The starting design was a 94-residue helical minibinder set against a DNA-binding protein from Sulfolobales, with its second, third and fourth helices facing the target.

Target sequence: MSKDEKEEEKKVDVKSLVNIIPPASSLKKSKAPPKEKRVKMKKRPDVDQGIILISSKLATELGISDEAEVSVKGKRAKFKVIIQDGLPDTEIYGNDADMIKLGLEDNSTVSVRASK

Starting binder: SRRRRIRRLLRVWRIIRRIYRRGRLAPPELWQRLRRLLAELVIEYEEEGDEDIVRTFEDFARFHGRFMNEPTSENQENLFSVAEDLVELILERQ

Modelled complex:
């Protein structure tokens, strides 16, 4: 491997992530983080496959309009988004079949971000 | 080896317990130590082709960078949540 870690690691470069650990002295330097949040995902029988419900506050916070990516433990799926007022900003809601495909039980914690 | 992985996992668990028990923001040095130990474990799983563990570590690294840049309770809770996911995956491989 020529230098050689990249070819054996394929698309993921764990060793470089170790080498990029920020020093403690950089803690107070503020930058806008990537728009992503850990939330609870709950089953709703009235939500169709391929769709998630999210609050307007959460959608605004994450910059989501019509599509989002949900990820957990290496699994990822894209969903069409329905934005609904009155929902908690710490939760999203999905169809049971979609959650099973992601390996999720009800009330599991997932990452949510705008789809690109 | 399996014994080395278990020893490292026990060290990881001790740090996670210390972070959890504090009930407030943990020192950044404690999170940095945790990240190094997790990375050592993840390298072995990467060599075995475990994409789920590697991708979860990428998520952990992203949330760790966010916490280091802006050390808030919310950012620590998010970071802790993904750290738990990573440890759970590694335990499932045992």
């Amino acid at each position: 491997m020529s230098k050689d870690e990249k070819e054996e690691e394929k698309k993921v470069d764990v060793k470089s992530l170790v080498n990029i650990i920020p020093p403690a002295s950089s803690l107070k330097k503020s930058k806008a983080p990537p728009k992503e949040k850990r939330v609870k995902m709950k089953k709703r029988p009235d939500v169709d496959q391929g769709i998630i419900l999210i609050s307007s506050k959460l959608a605004t916070e994450l910059g989501i309009s019509d599509e989002a990516e949900v990820s957990v433990k290496g699994k990822r799926a894209k969903f069409k988004v329905i934005i609904q007022d009155g929902l908690p900003d710490t939760e999203i809601y999905g169809n049971d079949a979609d959650m099973i495909k992601l390996g999720l039980e009800d009330n599991s914690t997932v990452s949510v971000r705008a789809s690109k | 080896s399996r014994r080395r992985r278990i020893r490292r996992l026990l060290r990881v668990w001790r740090i996670i317990r210390r972070i959890y028990r504090r009930g407030r923001l943990a020192p950044p040095e404690l999170w940095q130590r945790l990240r190094r130990l997790l990375a050592e474990l993840v390298i072995e799983y990467e060599e075995e082709g475990d994409e789920d563990i590697v991708r979860t570590f990428e998520d952990f690294a992203r949330f760790h960078g966010r916490f280091m840049n802006e050390p808030t309770s919310e950012n620590q809770e998010n970071l802790f949540s993904v750290a738990e996911d990573l440890v759970e995956l590694i335990l499932e491989r045992q």

All structures and effects on binding described here were computed, not measured.

Helix 2 of the binder laid A39, V42 and I43 against a largely hydrophobic helical patch around target V14 and V18. Helix 3 ran past target G74, K75 and R76 and on to target E36, while helix 4 presented acidic side chains to target K37, R38 and K73. Below, residues belong to the binder unless marked as the target's, and the baseline is the best design at the time of each round.

## Round 1: E58Y

E58Y, in helix 3, was predicted to weaken binding. The glutamate had rested against target V12; the tyrosine hydrogen-bonded to that residue's backbone and also reached target V14 and L17. However, the binder shifted and R55 lost its hydrogen bond to the target G74 backbone, so accommodating the ring may have cost more than it gained.

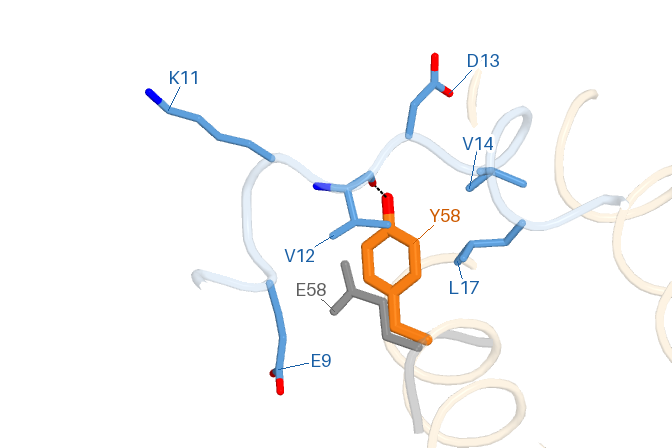
E58Y near target V12, V14 and L17, with the old side chain in gray, the new one in orange and target residues in blue. Throughout, dashed lines are the polar contacts of just the one model drawn; a bond that most other predictions lack is treated as absent in the text.

## Round 2: F67W

F67W was predicted to be harmless but brought no gain. Neither aromatic side chain at this helix 3 position made a lasting contact with the target.

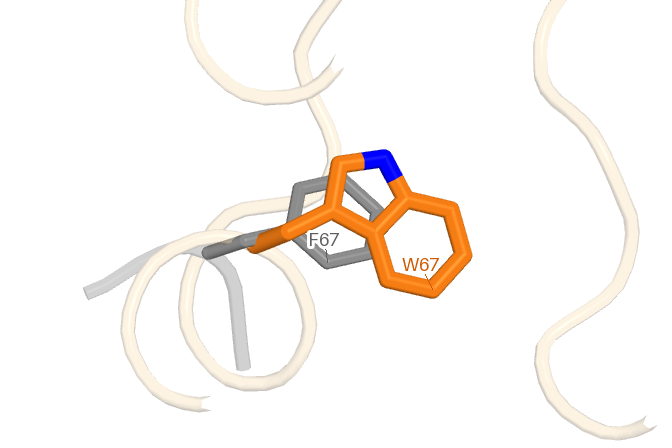
F67W, with no target residue near enough to be shown.

## Round 3: D52T

D52T, in helix 3, was expected to hurt. The aspartate had formed a salt bridge with target K75, whereas the uncharged threonine only grazed target K73 and G74. R55 also lost its hydrogen bond to the target backbone, suggesting a disturbance beyond the edited site.

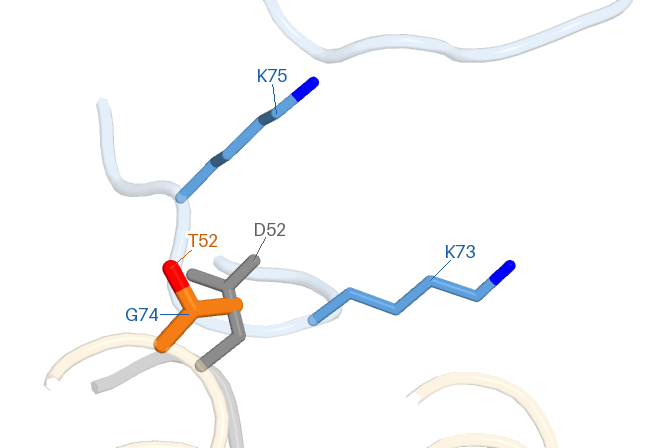
D52T beside target K73, G74 and K75.

## Round 4: E88N

Predicted affinity was lower with E88N. The shorter, neutral asparagine gave up the salt bridge from this helix 4 position to target K73. The binder moved, E92 paired with that lysine instead, and A39 came away from target V18. The substitute pairing apparently did not make up for these losses.

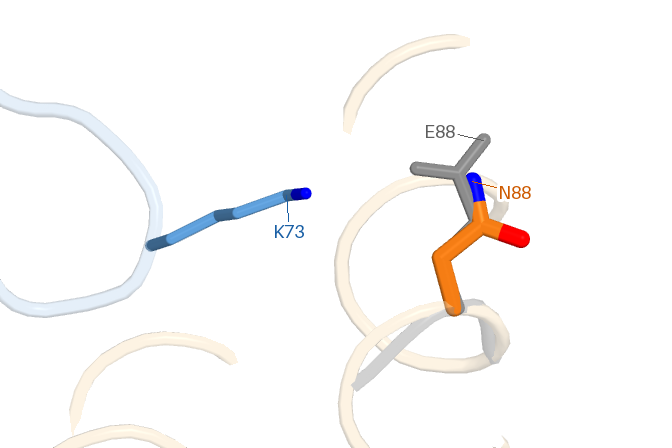
E88N and target K73, with the old binder superimposed on the new pose.

## Round 5: N78F

N78F, in helix 4, was predicted to strengthen binding greatly and was carried into the baseline. The asparagine had touched only target R38; the phenylalanine lay against both target K37 and R38, and V82 also came into contact with that arginine. E74, meanwhile, no longer sat near the like charge of target E61. Lysine and arginine carry their charges on long hydrocarbon stems, and covering these with an aromatic ring plausibly supplied much of the gain.

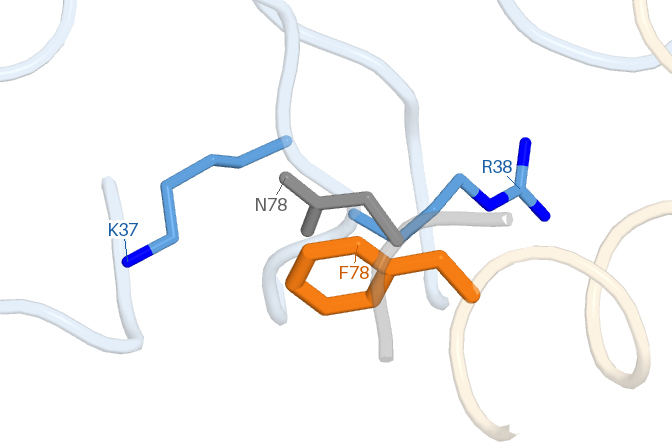
N78F beside target K37 and R38.

## Round 6: R35Y

R35Y, in helix 2, was predicted to be tolerated, without displacing the baseline. Tyrosine preserved the arginine's hydrogen bond to the target L17 backbone and leaned on target I21 instead of V18. Helix 3 gained contacts with target S71 and R76 while V82 left target R38, changes that may have offset each other.

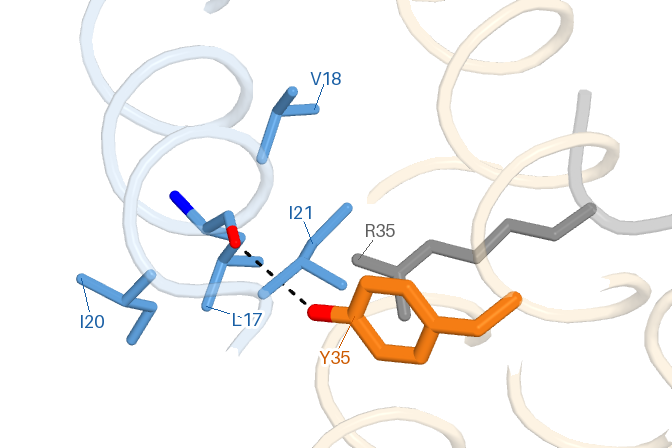
R35Y among target L17, V18, I20 and I21.

## Round 7: R55E

R55E left predicted affinity about the same. In helix 3, the arginine had hydrogen-bonded to the target G74 backbone but lay close to the positive charge of target R76. Glutamate only brushed those residues, so relief from repulsion may have balanced the lost bond.

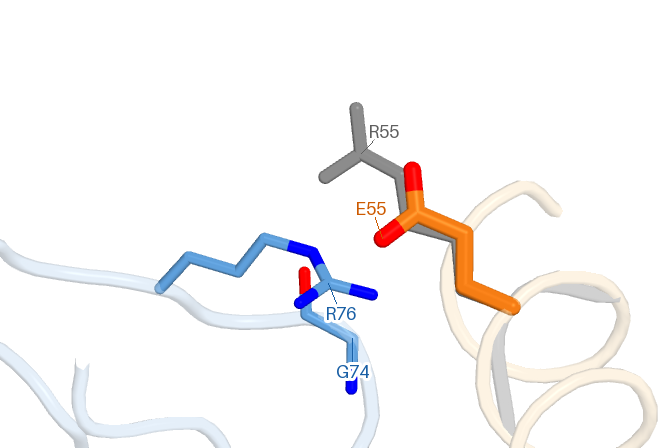
R55E near target G74 and R76, with the old binder superimposed on the new pose.

## Round 8: E88Y

E88Y was predicted to be severely damaging. It removed the carboxylate that had paired with target K73, and the variant could not be placed reliably on the target. Loss of the charge was a likely contributor, although the tyrosine's own contacts remained unknown.

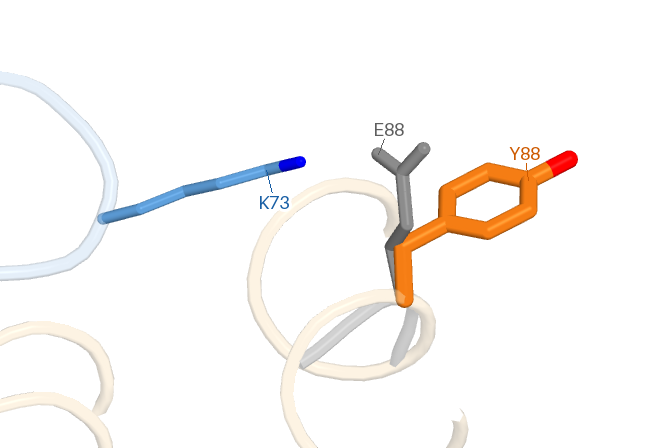
E88Y and target K73, with the variant superimposed on the earlier design's pose.

## Round 9: D52S

D52S was expected neither to help nor to hurt. Like threonine, serine forfeited the salt bridge with target K75 and scarcely reached target K73 and G74, so that bridge appeared dispensable here. This time R55 kept its hydrogen bond. Threonine's branched side chain may have suited helix 3 less well, but the two edits were also made on different baselines.

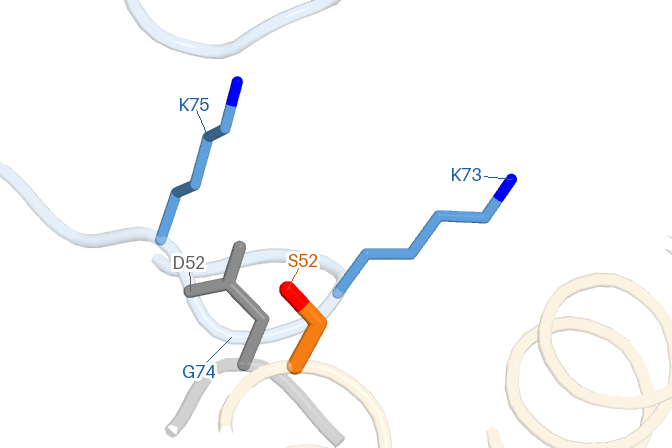
D52S beside target K73, G74 and K75.

## Round 10: H64S

H64S, in helix 3, was predicted to be harmful. Neither residue engaged the target consistently, so the contacts did not explain the result.

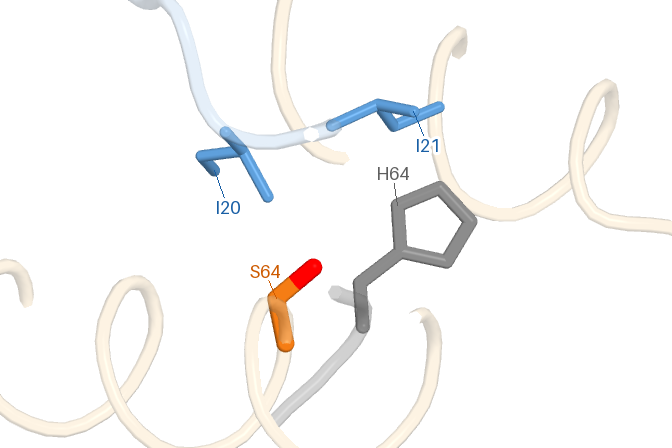
H64S with target I20 and I21.

## Round 11: E88G

Predicted affinity was much lower with E88G. Glycine offered nothing to target K73, and the losses spread to the hydrogen bond from R55 to target G74 and the salt bridge from E74 to target K37. Glycine may have loosened helix 4, but the feature shared by every replacement of E88 was removal of the negative charge.

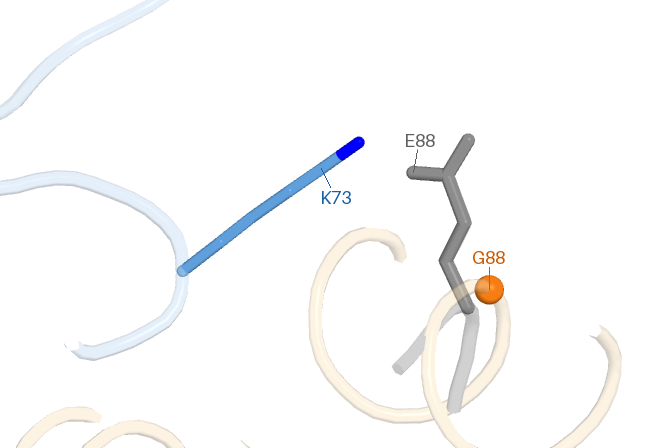
E88G opposite target K73.

## Round 12: D59E

D59E, in helix 3, was predicted to be neutral. Aspartate had paired with target R76; the longer glutamate instead formed a salt bridge with target R38 and a hydrogen bond with target S111. It also approached the negative charge of target E36, which may have cancelled any benefit.

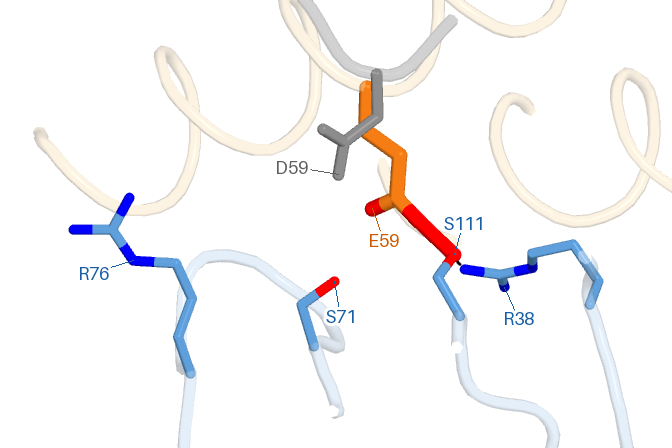
D59E among target R38, S71, R76 and S111.

## Round 13: R66Y

R66Y, in helix 3, was predicted to be advantageous and joined N78F in the baseline. The arginine had hydrogen-bonded to the target P34 backbone, whereas tyrosine both lay against target E36 and hydrogen-bonded to it, a combination suited to a ring bearing a hydroxyl. Elsewhere, P28 met target A24, Q32 bonded to the target P22 backbone, and E58 paired with target R76. The gain may therefore have reflected a broader interface as well as the local fit.

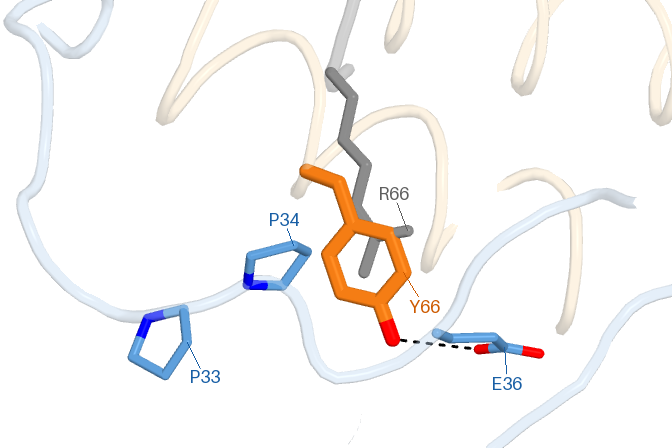
R66Y beside target P33, P34 and E36.

## Round 14: F78K

F78K was predicted to weaken binding sharply. Lysine still lay along target K37 and R38 and added a hydrogen bond to the target E36 backbone. However, target K37 lost its contact with F63 and its salt bridge with E74, and D52 parted from target G74. A positive charge probably suited these basic neighbours far less than the nonpolar ring had.

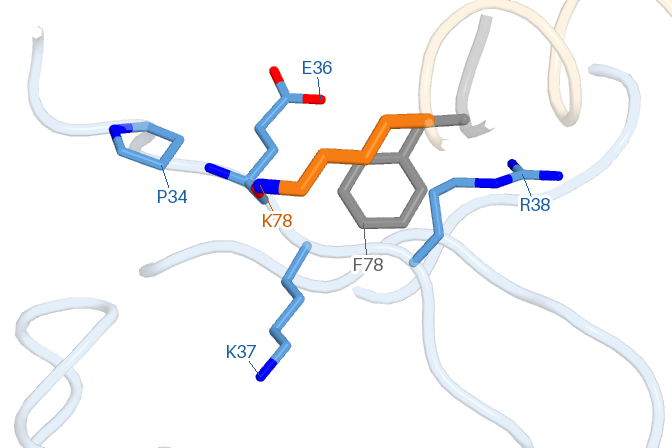
F78K near target P34, E36, K37 and R38.

## Round 15: D59E

D59E, now made on N78F+R66Y, was again predicted to be tolerated without benefit. Here the aspartate had only skimmed target S71 and R76. Glutamate once more reached target R38 and S111, but its closeness to target E36 and the loss of the bridge between E58 and target R76 may have evened the account.

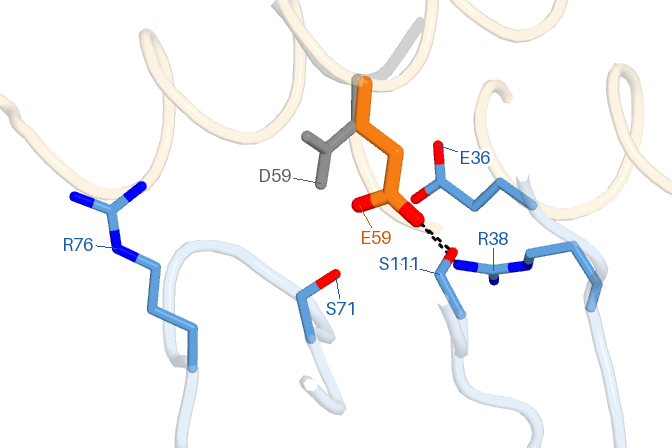
D59E among target E36, R38, S71, R76 and S111.

## Round 16: I6V

I6V was expected to make no real difference. This helix 1 position had no stable contact with the target before or after the side chain was shortened.

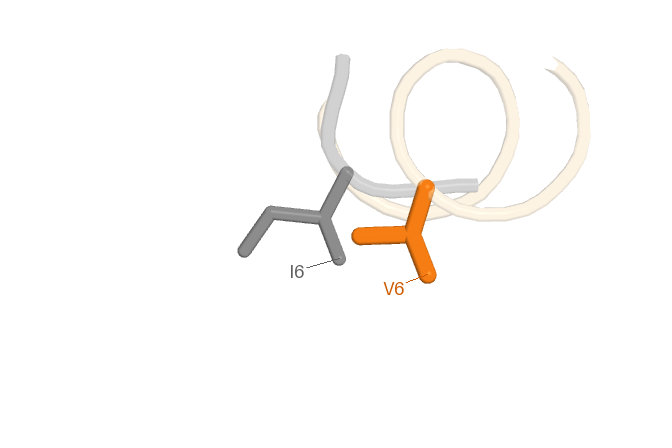
I6V, with no target residue within drawing range.

## Round 17: Y45F

Predicted affinity was essentially unchanged by Y45F, in helix 2. Neither ring held a contact with the target, so removing the hydroxyl took nothing from the interface.

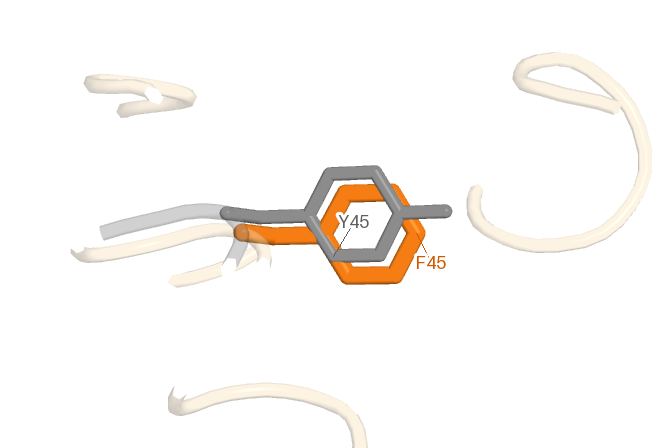
Y45F, with no target residue close enough to appear.

## Round 18: R35F

R35F was predicted to be harmless, though no improvement. Phenylalanine could not keep the hydrogen bond to the target L17 backbone, and instead settled against the hydrophobic target L17 and V18. The binder shifted, gaining helix 3 contacts with target K73 and R76 while P28 and Q32 lost theirs with target I21, P22 and A24. The exchange appeared roughly even.

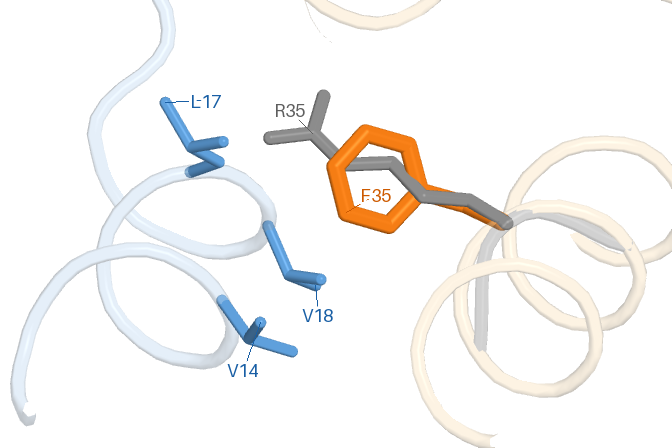
R35F near target V14, L17 and V18, with the old binder superimposed on the new pose.

## Round 19: N69S

N69S, at the end of helix 3, was predicted to leave binding much as it was. Asparagine had hydrogen-bonded to target S30, while the shorter serine made only glancing contact with target K28 and S30. Either that bond contributed little, or its loss was offset as R55 moved clear of the charge of target R76.

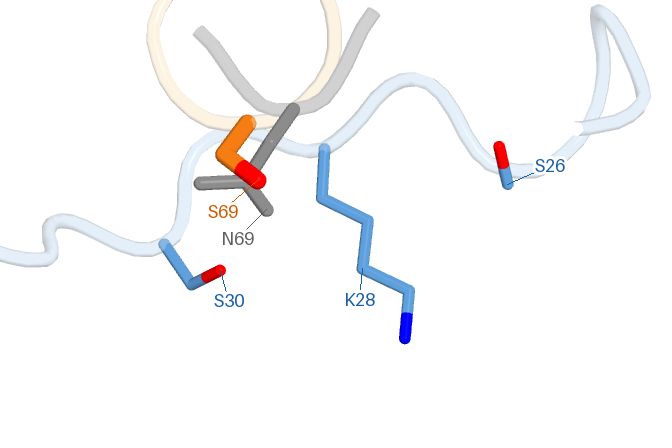
N69S beside target S26, K28 and S30.

## The resulting design

The best design was N78F+R66Y, whose predicted affinity was far higher than that of the starting binder.

Final binder: SRRRRIRRLLRVWRIIRRIYRRGRLAPPELWQRLRRLLAELVIEYEEEGDEDIVRTFEDFARFHGYFMNEPTSENQEFLFSVAEDLVELILERQ

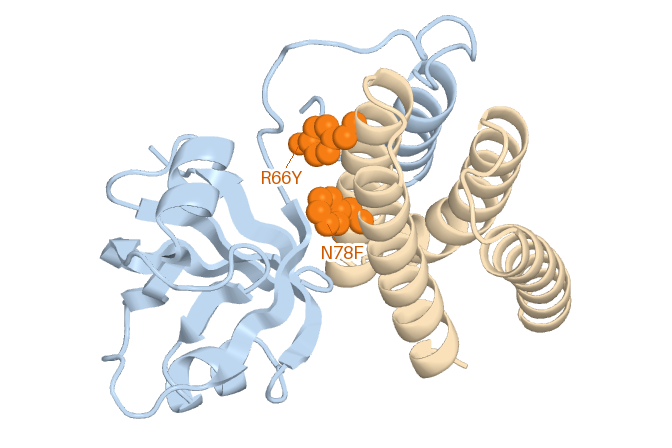
The final complex, with the target in pale blue, the binder in pale orange and the edited side chains Y66 and F78 as orange spheres.

The predictions favored a binder that combined aromatic packing with acidic partners for this target's basic residues. The clearest preferences were for phenylalanine at position 78, across target K37 and R38, tyrosine at 66, against target E36, and glutamate at 88, paired with target K73. Around these, E74 and D85 formed salt bridges with target K37 and R38, and F63 lay against the same stretch. A39, V42, I43 and F57 covered the hydrophobic patch of target V14, L17 and V18. These supporting positions were never edited, so their importance was inferred from contacts alone.

Positions 35, 55, 59 and 69 accepted the alternatives tried, and extra contacts did not by themselves raise predicted affinity. The predictions argued most strongly against removing the charge at 88 or placing lysine at 78. They also disfavored tyrosine at 58, threonine at 52 and serine at 64, the last of these even though it made no lasting contact with the target.